Scientist: How does an antibody cover a patch of greasy and aromatic side chains while satisfying the polar backbone between them? That is the problem on this bacterial SnoaL-like domain-containing protein.

The target is: MLRGSEAMLKLWQAYVKLHADGTPRTRHVISNPIIEIASGKLTATVRSYYTVLQASDRIALQVIAAGRYHDAFEKVDGRWRFSRRNYSMLDLKGNLTDHLLFPSA

The starting antibody Fv is: VH: EVQLQQSGAELVRPGASVKLSCKASGYNIEEAAIHWVKQTPVHGLEWIGAIYIFFSYTVYNQKFKGKATLTADISSTTAYMELRSLTSEDSAVYFCISYTPVLDFEYWGQGTTLTVSS VL: DIVMTQSPSSLAVSAGEKVTLSCKSSQSVFRSQHNVQDLAWYQQKPGLSPTLLIYWASNRDSGVPDRFTGSGSGTDFTLTITSVQAEDLAVYYCKQSLNPYTFGGGTKLEIK

Backbone model:
Amino acid sequence: MLRGSEAMLKLWQAYVKLHADGTPRTRHVISNPIIEIASGKLTATVRSYYTVLQASDRIALQVIAAGRYHDAFEKVDGRWRFSRRNYSMLDLKGNLTDHLLFPSA
Amino acid sequence: EVQLQQSGAELVRPGASVKLSCKASGYNIEEAAIHWVKQTPVHGLEWIGAIYIFFSYTVYNQKFKGKATLTADISSTTAYMELRSLTSEDSAVYFCISYTPVLDFEYWGQGTTLTVSS
Amino acid sequence: DIVMTQSPSSLAVSAGEKVTLSCKSSQSVFRSQHNVQDLAWYQQKPGLSPTLLIYWASNRDSGVPDRFTGSGSGTDFTLTITSVQAEDLAVYYCKQSLNPYTFGGGTKLEIK
Repeated sequence: MLRGSEAMLKLWQAYVKLHADGTPRTRHVISNPIIEIASGKLTATVRSYYTVLQASDRIALQVIAAGRYHDAFEKVDGRWRFSRRNYSMLDLKGNLTDHLLFPSA
Repeated sequence: EVQLQQSGAELVRPGASVKLSCKASGYNIEEAAIHWVKQTPVHGLEWIGAIYIFFSYTVYNQKFKGKATLTADISSTTAYMELRSLTSEDSAVYFCISYTPVLDFEYWGQGTTLTVSS
Repeated sequence: DIVMTQSPSSLAVSAGEKVTLSCKSSQSVFRSQHNVQDLAWYQQKPGLSPTLLIYWASNRDSGVPDRFTGSGSGTDFTLTITSVQAEDLAVYYCKQSLNPYTFGGGTKLEIK
């Protein structure tokens, strides 16, 4: 389970490919959020679906991934912040070769 | 303290399958990539593949597709490699390697010797 | 795949001598997004697993003695040991991590 924005940023910086314009050239579409706020109003969970679109010099606009987010939030100094995002629910994989810096076959 | 403890030596018959384990401790395995490497005298060190736990993503060296299957169990902090349809060419020492950019470290397990013999 | 070629395949030197090990890649191992040469050196002592010595071509891993120095860029890389000690008896491997990981064939260092 990942915690905190610093850990998440380090993982994204290590593994997400940036293109010539300095961006991953992706669009994340989040759908069907189900938000549950704890009775003390200091924590919350969100379940949602995501769809990742990408276009690059090498691939036409297409869906490259889809899955589910199970997120947790905490209220710190009056503001909501992520406390956890579960990425283990990557349900559908498309062409990730222009998005992630993993070794490929 | 960071540790990778691999399962013990295996002696197996040709045609069988074996599942090797790599138990991690002392850090958050969800932040890690777990790589597997084969070592033989003839071919030296060969990378088999990796499981990127944060991204729920597994990548294989083309030479080992169909031979190796990589999985992880976060609750037991253990990564696994299953090798199928074993032949004498699969006899080797196998290492697991953990890397996490969050702590910026790389650590090797002690190795597991696999012997495939009739 | 990027082919990693190490030379020499083996050598024997006396304690206190300086050695230079070569690793050449078939193409650049520069990772532009992170501005690093994605080249590592490993030491494998007899009967043990490899241990990381150098990452990003020139950065010593924690606890690695100063006598180990990595250098190079692009396709040509060097590991220098400036006063070889008896405990340096090992096989030394280079590895690139830009494409599917590949290792060099290794250099066996023996102490006379």

Colleague: Every structure and change in binding here comes from computation, not measurement. Numbering runs sequentially along each chain; antibody residues are called heavy or light, and all others are the target's. Initially, the heavy CDR-H2 loop lies against Tyr15, Tyr87 and Phe102, CDR-H3 meets the helix around Leu11, and light CDR-L1 hydrogen-bonds to target backbone.

Scientist: Which way does affinity move with heavy tyrosine 52 to proline, tyrosine 57 to phenylalanine and valine 102 to threonine?

Colleague: Downward, in the prediction, with no reliable placement of the antibody. Originally, both tyrosines touch Phe102, while heavy Val102 meets Ala7 and Leu11. Proline may distort the loop, or threonine may be too polar, but their effects cannot be separated.

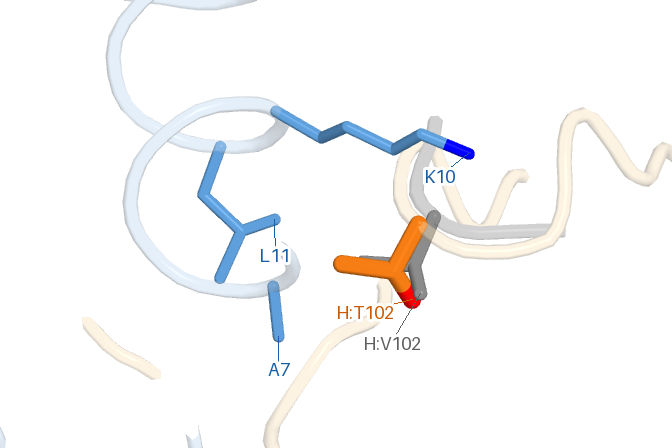
Heavy valine 102 to threonine near Ala7, Lys10 and Leu11, with the old side chain gray, the new orange and target residues blue. Throughout, dashed lines are the polar contacts of just the one model drawn; the text goes by what most predictions agree on, which may be fewer bonds.

Scientist: Do heavy phenylalanine 55 to isoleucine, heavy serine 56 to asparagine and light arginine 31 to serine hurt or help?

Colleague: They help predicted binding, giving the best design so far. Heavy Ile55 trades Tyr15 for Leu90 and keeps Phe102, while heavy Phe54 picks up Tyr15. Heavy Asn56 touches Ser88 without serine's hydrogen bond, and light Ser31 loses a faint Leu101 contact. The hydrophobic groups may fit together better, though no single edit earns the credit.

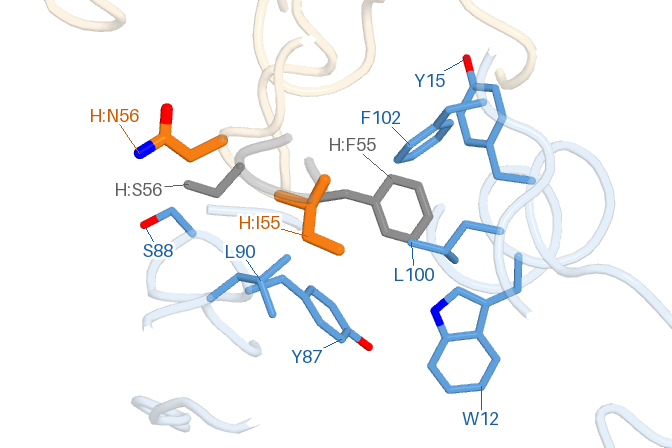
Heavy phenylalanine 55 to isoleucine and serine 56 to asparagine near Tyr15, Ser88, Leu90 and Phe102.

Scientist: Does heavy phenylalanine 54 to tyrosine tend to improve or spoil binding?

Colleague: It tends to spoil modelled binding. The ring keeps Leu2, Leu11, Tyr15 and Tyr87, and its backbone gains a hydrogen bond with Ser88. Light Gln33 loses Leu101. The added hydroxyl may be costly among such nonpolar neighbors.

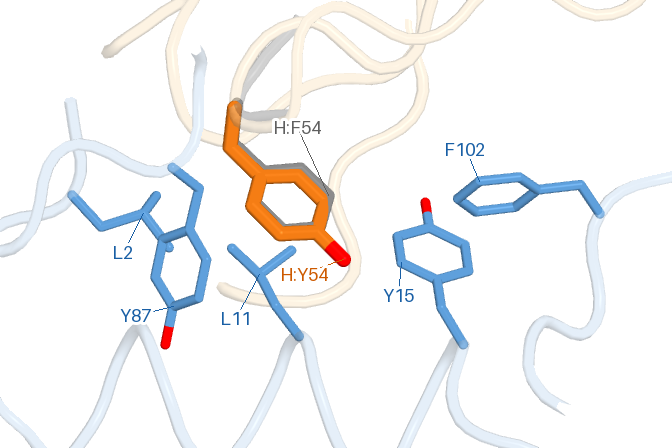
Heavy phenylalanine 54 to tyrosine near Leu2, Leu11, Tyr15 and Tyr87.

Scientist: Where does heavy tyrosine 52 to tryptophan take affinity?

Colleague: Nowhere; predicted affinity stays about level, so the edit is dropped. Tryptophan keeps Tyr15, Phe102 and Pro103 and adds a hydrogen bond to Tyr15. However, light Gln33 loses its bonds to the Val16 and Leu18 backbone, perhaps cancelling the gain.

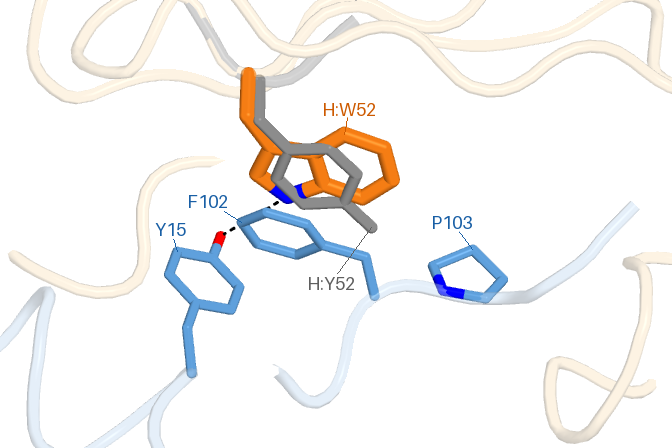
Heavy tyrosine 52 to tryptophan near Tyr15, Phe102 and Pro103.

Scientist: Say whether heavy tyrosine 57 to arginine hurts or helps.

Colleague: It hurts predicted binding greatly, leaving no trustworthy model of the complex. Tyrosine lies against Leu90, Lys93, Leu96 and Phe102. Arginine would put a positive charge among hydrophobic groups and beside a lysine, a plausible mismatch.

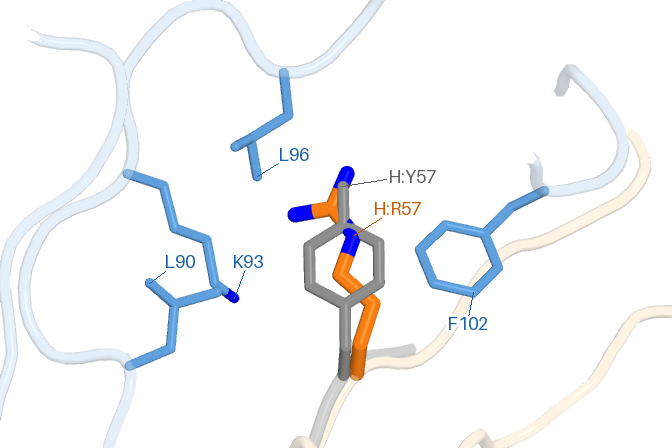
Heavy tyrosine 57 to arginine near Leu90, Lys93, Leu96 and Phe102.

Scientist: Do heavy tyrosine 52 to methionine, heavy phenylalanine 54 to isoleucine and light serine 31 to arginine improve or spoil things?

Colleague: They improve computed binding and join the best design so far. Heavy Met52 keeps Tyr15 and Phe102 but releases Pro103. Heavy Ile54 exchanges Tyr15 for Met8 and Trp12 and makes a backbone hydrogen bond with Ser88. The restored light Arg31 hydrogen-bonds to Ser104. Heavy Ala33 and Ala50 now reach Phe102, although heavy Ile55 and Asn56 loosen. Slimmer side chains may let the surfaces settle closer.

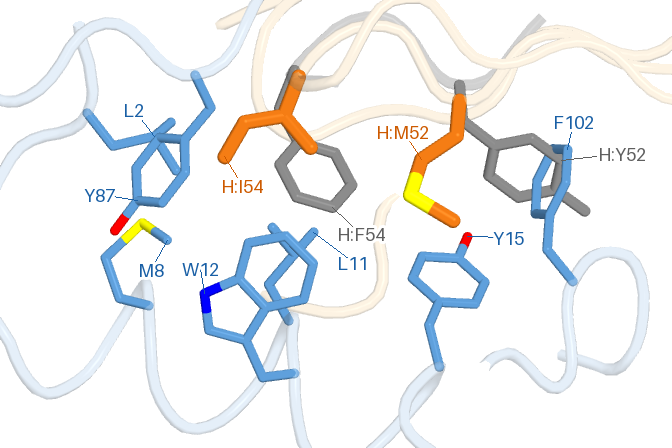
Heavy phenylalanine 54 to isoleucine and tyrosine 52 to methionine near Met8, Trp12, Tyr15 and Phe102.

Scientist: Which direction does affinity take with heavy methionine 52 to valine, isoleucine 54 to valine and tyrosine 99 to leucine?

Colleague: Downward, as modelled. Heavy Val52 retains Tyr15 and Phe102, but heavy Val54 loses Leu2, Met8, Trp12 and the Ser88 bond. In CDR-H3, heavy Leu99 gives up Ala105. Together, these smaller residues probably leave the interface underfilled.

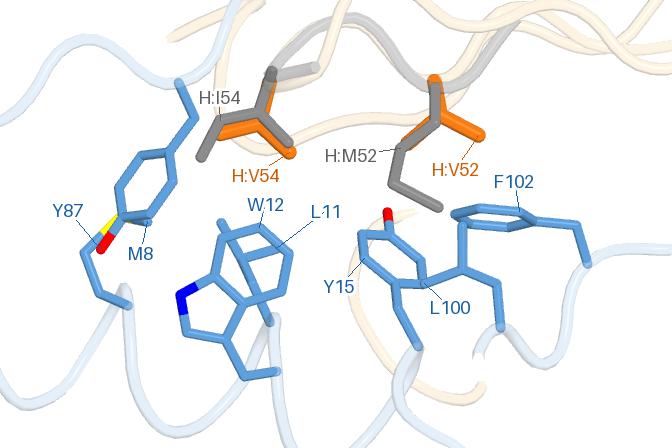
Heavy isoleucine 54 to valine and methionine 52 to valine near Met8, Trp12, Tyr15 and Phe102.

Scientist: Do heavy isoleucine 54 to phenylalanine, heavy isoleucine 55 to phenylalanine and light aspartate 38 to leucine hurt or help?

Colleague: They hurt, by prediction. Heavy Phe54 loses Met8, Leu11, Trp12 and the Ser88 bond. Heavy Phe55 presses against Tyr15, Leu90 and Leu100, and light Leu38 grazes Ser104 and Ala105. The adjacent rings may crowd the loop, but this trial cannot assign blame.

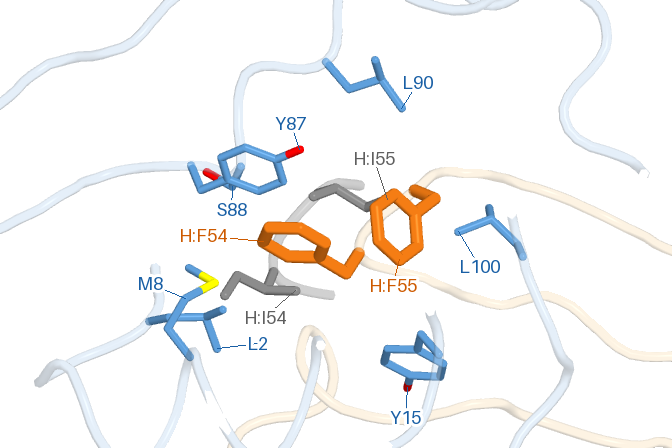
Heavy isoleucines 54 and 55 to phenylalanine near Met8, Tyr15, Tyr87 and Leu100.

Scientist: Does heavy isoleucine 54 to phenylalanine alone improve or spoil binding?

Colleague: It spoils predicted binding. The ring preserves most contacts, including the Ser88 bond, but swaps Met8 for Tyr15, and light Arg31 sits less closely against Ser104. I infer that isoleucine's branched shape fits this hollow better.

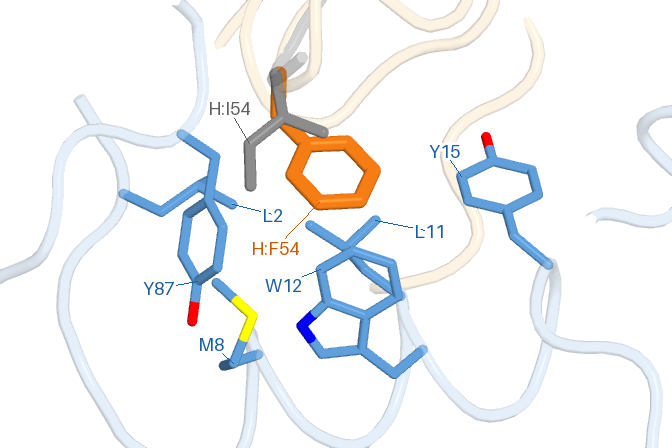
Heavy isoleucine 54 to phenylalanine near Met8, Leu11, Trp12 and Tyr15.

Scientist: And which way does affinity go with heavy isoleucine 55 to phenylalanine alone?

Colleague: Far downward, in the prediction. Isoleucine only brushes its neighbors, whereas the ring leans into Trp12, Tyr15, Tyr87 and Leu100. Meanwhile, heavy Ala33 loses Phe102, heavy Trp47 loses Pro103 and heavy Ile54 loses Leu11. Extra bulk seems to displace other contacts, though that does not explain why the earlier combination containing it suffers less.

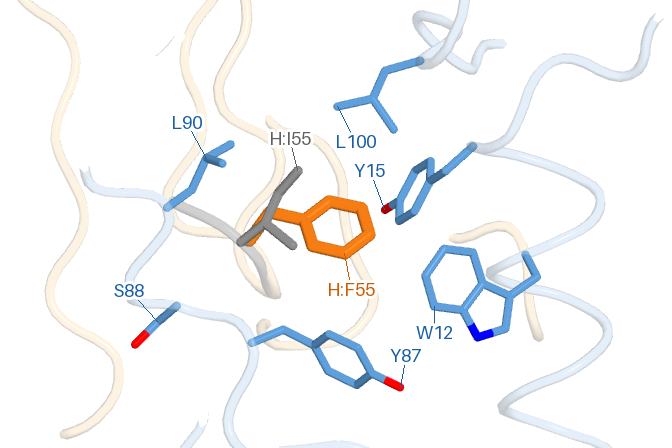
Heavy isoleucine 55 to phenylalanine near Trp12, Tyr15, Tyr87 and Leu100.

Scientist: Say whether light arginine 31 to lysine, serine 97 to arginine and asparagine 99 to tyrosine hurt or help.

Colleague: Neither; computed binding is about the same, and they are not kept. Light Lys31 preserves the Ser104 bond and adds one to Ala105's backbone. In CDR-L3, light Arg97 bonds to Ser104 through its backbone, and light Tyr99 still touches Pro103. Heavy Tyr99 loses Ala105. This edge appears tolerant.

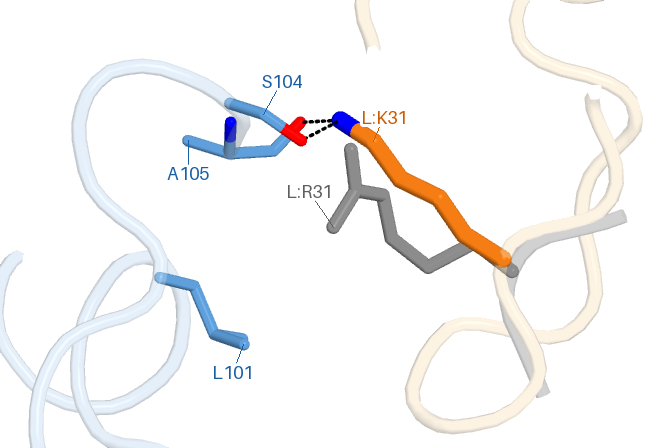
Light arginine 31 to lysine near Leu101, Ser104 and Ala105.

Scientist: Do heavy isoleucine 55 to glutamine, heavy valine 102 to asparagine and light serine 97 to proline improve or spoil binding?

Colleague: They spoil predicted binding severely, and the antibody's position becomes uncertain. Amides replace nonpolar groups near Trp12 and Ala7, while proline removes a backbone hydrogen-bond donor near Ser104. Any of these could contribute.

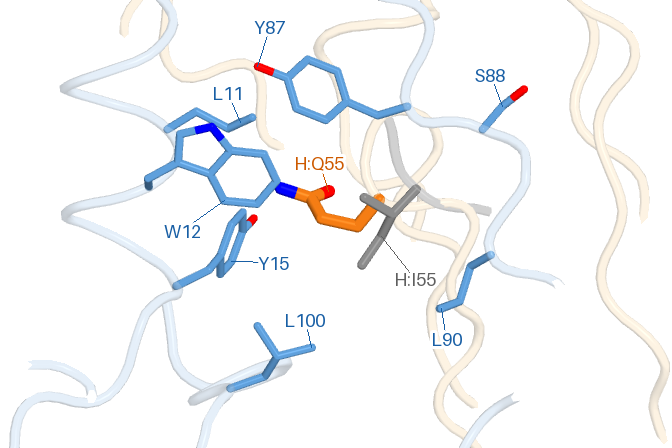
Heavy isoleucine 55 to glutamine, laid onto the earlier design's pose, near Trp12, Tyr87 and Leu100.

Scientist: Where does affinity move with heavy glutamate 30 to valine, tyrosine 57 to isoleucine and valine 59 to lysine?

Colleague: Downward, as computed. Heavy Ile57 keeps all of tyrosine's partners, but heavy Val30 slips back from Met1 and heavy Lys59 loses Pro103. Heavy Trp47 also loses Pro103, and heavy Ile54 its Ser88 bond. A long charged residue may fit poorly beside Phe102, although no edit is isolated.

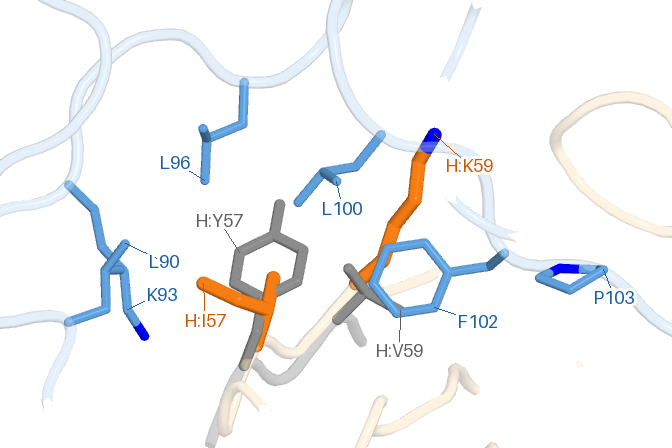
Heavy tyrosine 57 to isoleucine and valine 59 to lysine near Leu96, Phe102 and Pro103.

Scientist: Does light aspartate 38 to leucine, by itself, hurt or help?

Colleague: It helps predicted binding and enters the best design so far. Aspartate has no lasting target contact, and leucine merely skims Ser104 and Ala105. However, light Arg31 gains Leu101, and light Ser97 bonds to Ala105's backbone. Removing a negative charge may ease the approach of the target chain's end. Its earlier companions, the phenylalanines, apparently mask this benefit.

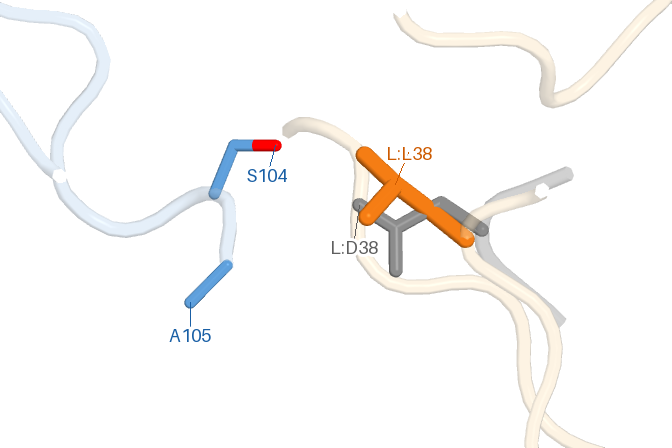
Light aspartate 38 to leucine near Ser104 and Ala105.

Scientist: Does heavy glutamate 31 to valine tend to improve or spoil binding?

Colleague: It seems to do neither in the prediction, so glutamate stays. This CDR-H1 residue only brushes Ala7 and Leu11, and valine only Leu11. Light Leu38 meets Ala105 more fully, but heavy position 31 is probably too peripheral to matter much.

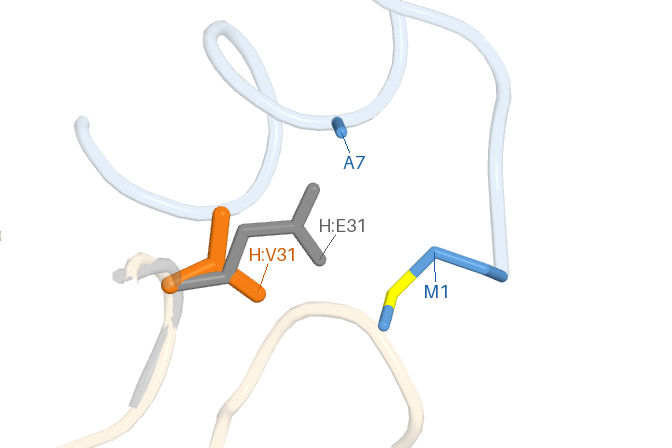
Heavy glutamate 31 to valine near Met1 and Ala7.

Scientist: Which way do heavy isoleucine 51 to asparagine, isoleucine 54 to leucine and tyrosine 57 to tryptophan send affinity?

Colleague: Sharply downward, as modelled. Heavy Asn51 loses a faint Phe102 contact, heavy Leu54 loses Met8, Leu11 and the Ser88 bond, and heavy Trp57 loses Leu90 and Phe102. Both larger contact patches erode despite remaining hydrophobic, suggesting that shape matters too.

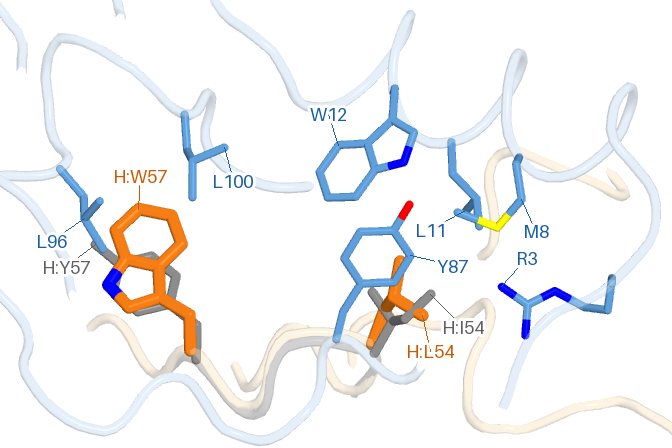
Heavy tyrosine 57 to tryptophan and isoleucine 54 to leucine near Met8, Leu11, Leu96 and Leu100.

Scientist: Say whether heavy tyrosine 99 to tryptophan hurts or helps.

Colleague: It hurts computed binding. The larger ring abandons Ala105 for Tyr15. Leucine here also loses Ala105 in an unfavorable combination, so tyrosine may be best shaped to hold the target's tail.

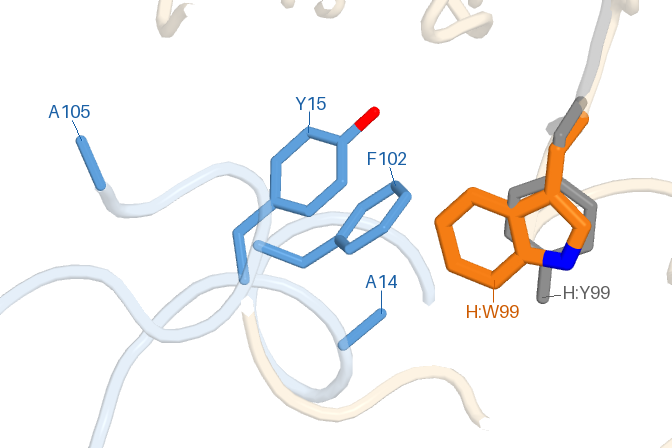
Heavy tyrosine 99 to tryptophan near Tyr15 and Ala105.

Scientist: Does heavy isoleucine 51 to arginine improve or spoil binding?

Colleague: It tends to spoil predicted binding. The light touch on Phe102 disappears, heavy Ala33 also loses Phe102, and heavy Trp47 and Val59 lose Pro103. New contacts from heavy Tyr99 and Glu106 do not compensate. Isoleucine probably supports the loop from behind.

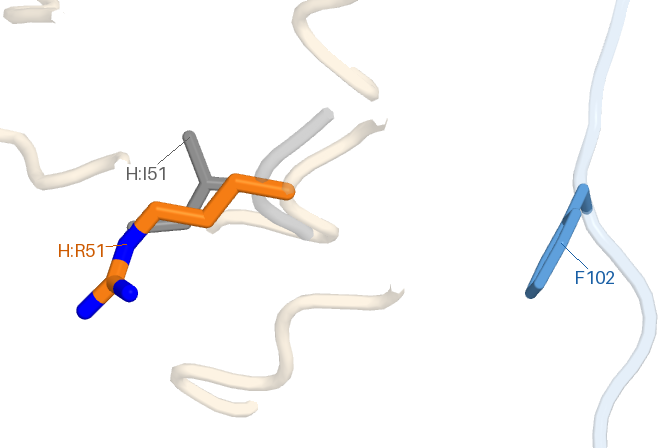
Heavy isoleucine 51 to arginine near Phe102.

Scientist: Which design comes out best overall?

Colleague: The one carrying heavy Met52, Ile54, Ile55 and Asn56 with light Leu38. Its interface is confidently modelled, and its predicted binding far exceeds the starting antibody's.

Its sequence is: VH: EVQLQQSGAELVRPGASVKLSCKASGYNIEEAAIHWVKQTPVHGLEWIGAIMIIINYTVYNQKFKGKATLTADISSTTAYMELRSLTSEDSAVYFCISYTPVLDFEYWGQGTTLTVSS VL: DIVMTQSPSSLAVSAGEKVTLSCKSSQSVFRSQHNVQLLAWYQQKPGLSPTLLIYWASNRDSGVPDRFTGSGSGTDFTLTITSVQAEDLAVYYCKQSLNPYTFGGGTKLEIK

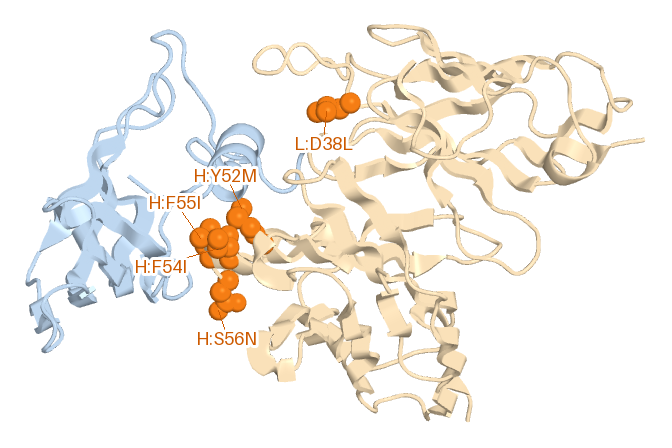
The final complex, with the target pale blue, the antibody pale orange and side chains differing from the start as orange spheres.

Scientist: What does this target want from a binder?

Colleague: The predictions favor closely fitted hydrophobic side chains on the heavy chain. Heavy position 54 suits isoleucine against Met8, Leu11, Trp12 and Tyr87, with a backbone bond to Ser88. Heavy 55 suits a modest aliphatic group, and heavy 57 suits tyrosine across Leu90, Lys93, Leu96 and Leu100. Heavy Met52, Ala33, Ala50 and Val59 surround Phe102, heavy Trp47 meets Pro103, and heavy Tyr99 holds Ala105.

The light chain supplies polar anchors: light Gln33 and His34 bond to backbone from Gln13 to Leu18, while light Arg31, Ser97 and Tyr101 bond to the tail, beside an uncharged light Leu38. The predictions argue against rings at heavy 54 or 55, arginine at heavy 51 or 57, tryptophan at heavy 99, and any added bulk that costs the contacts around Phe102 and Pro103.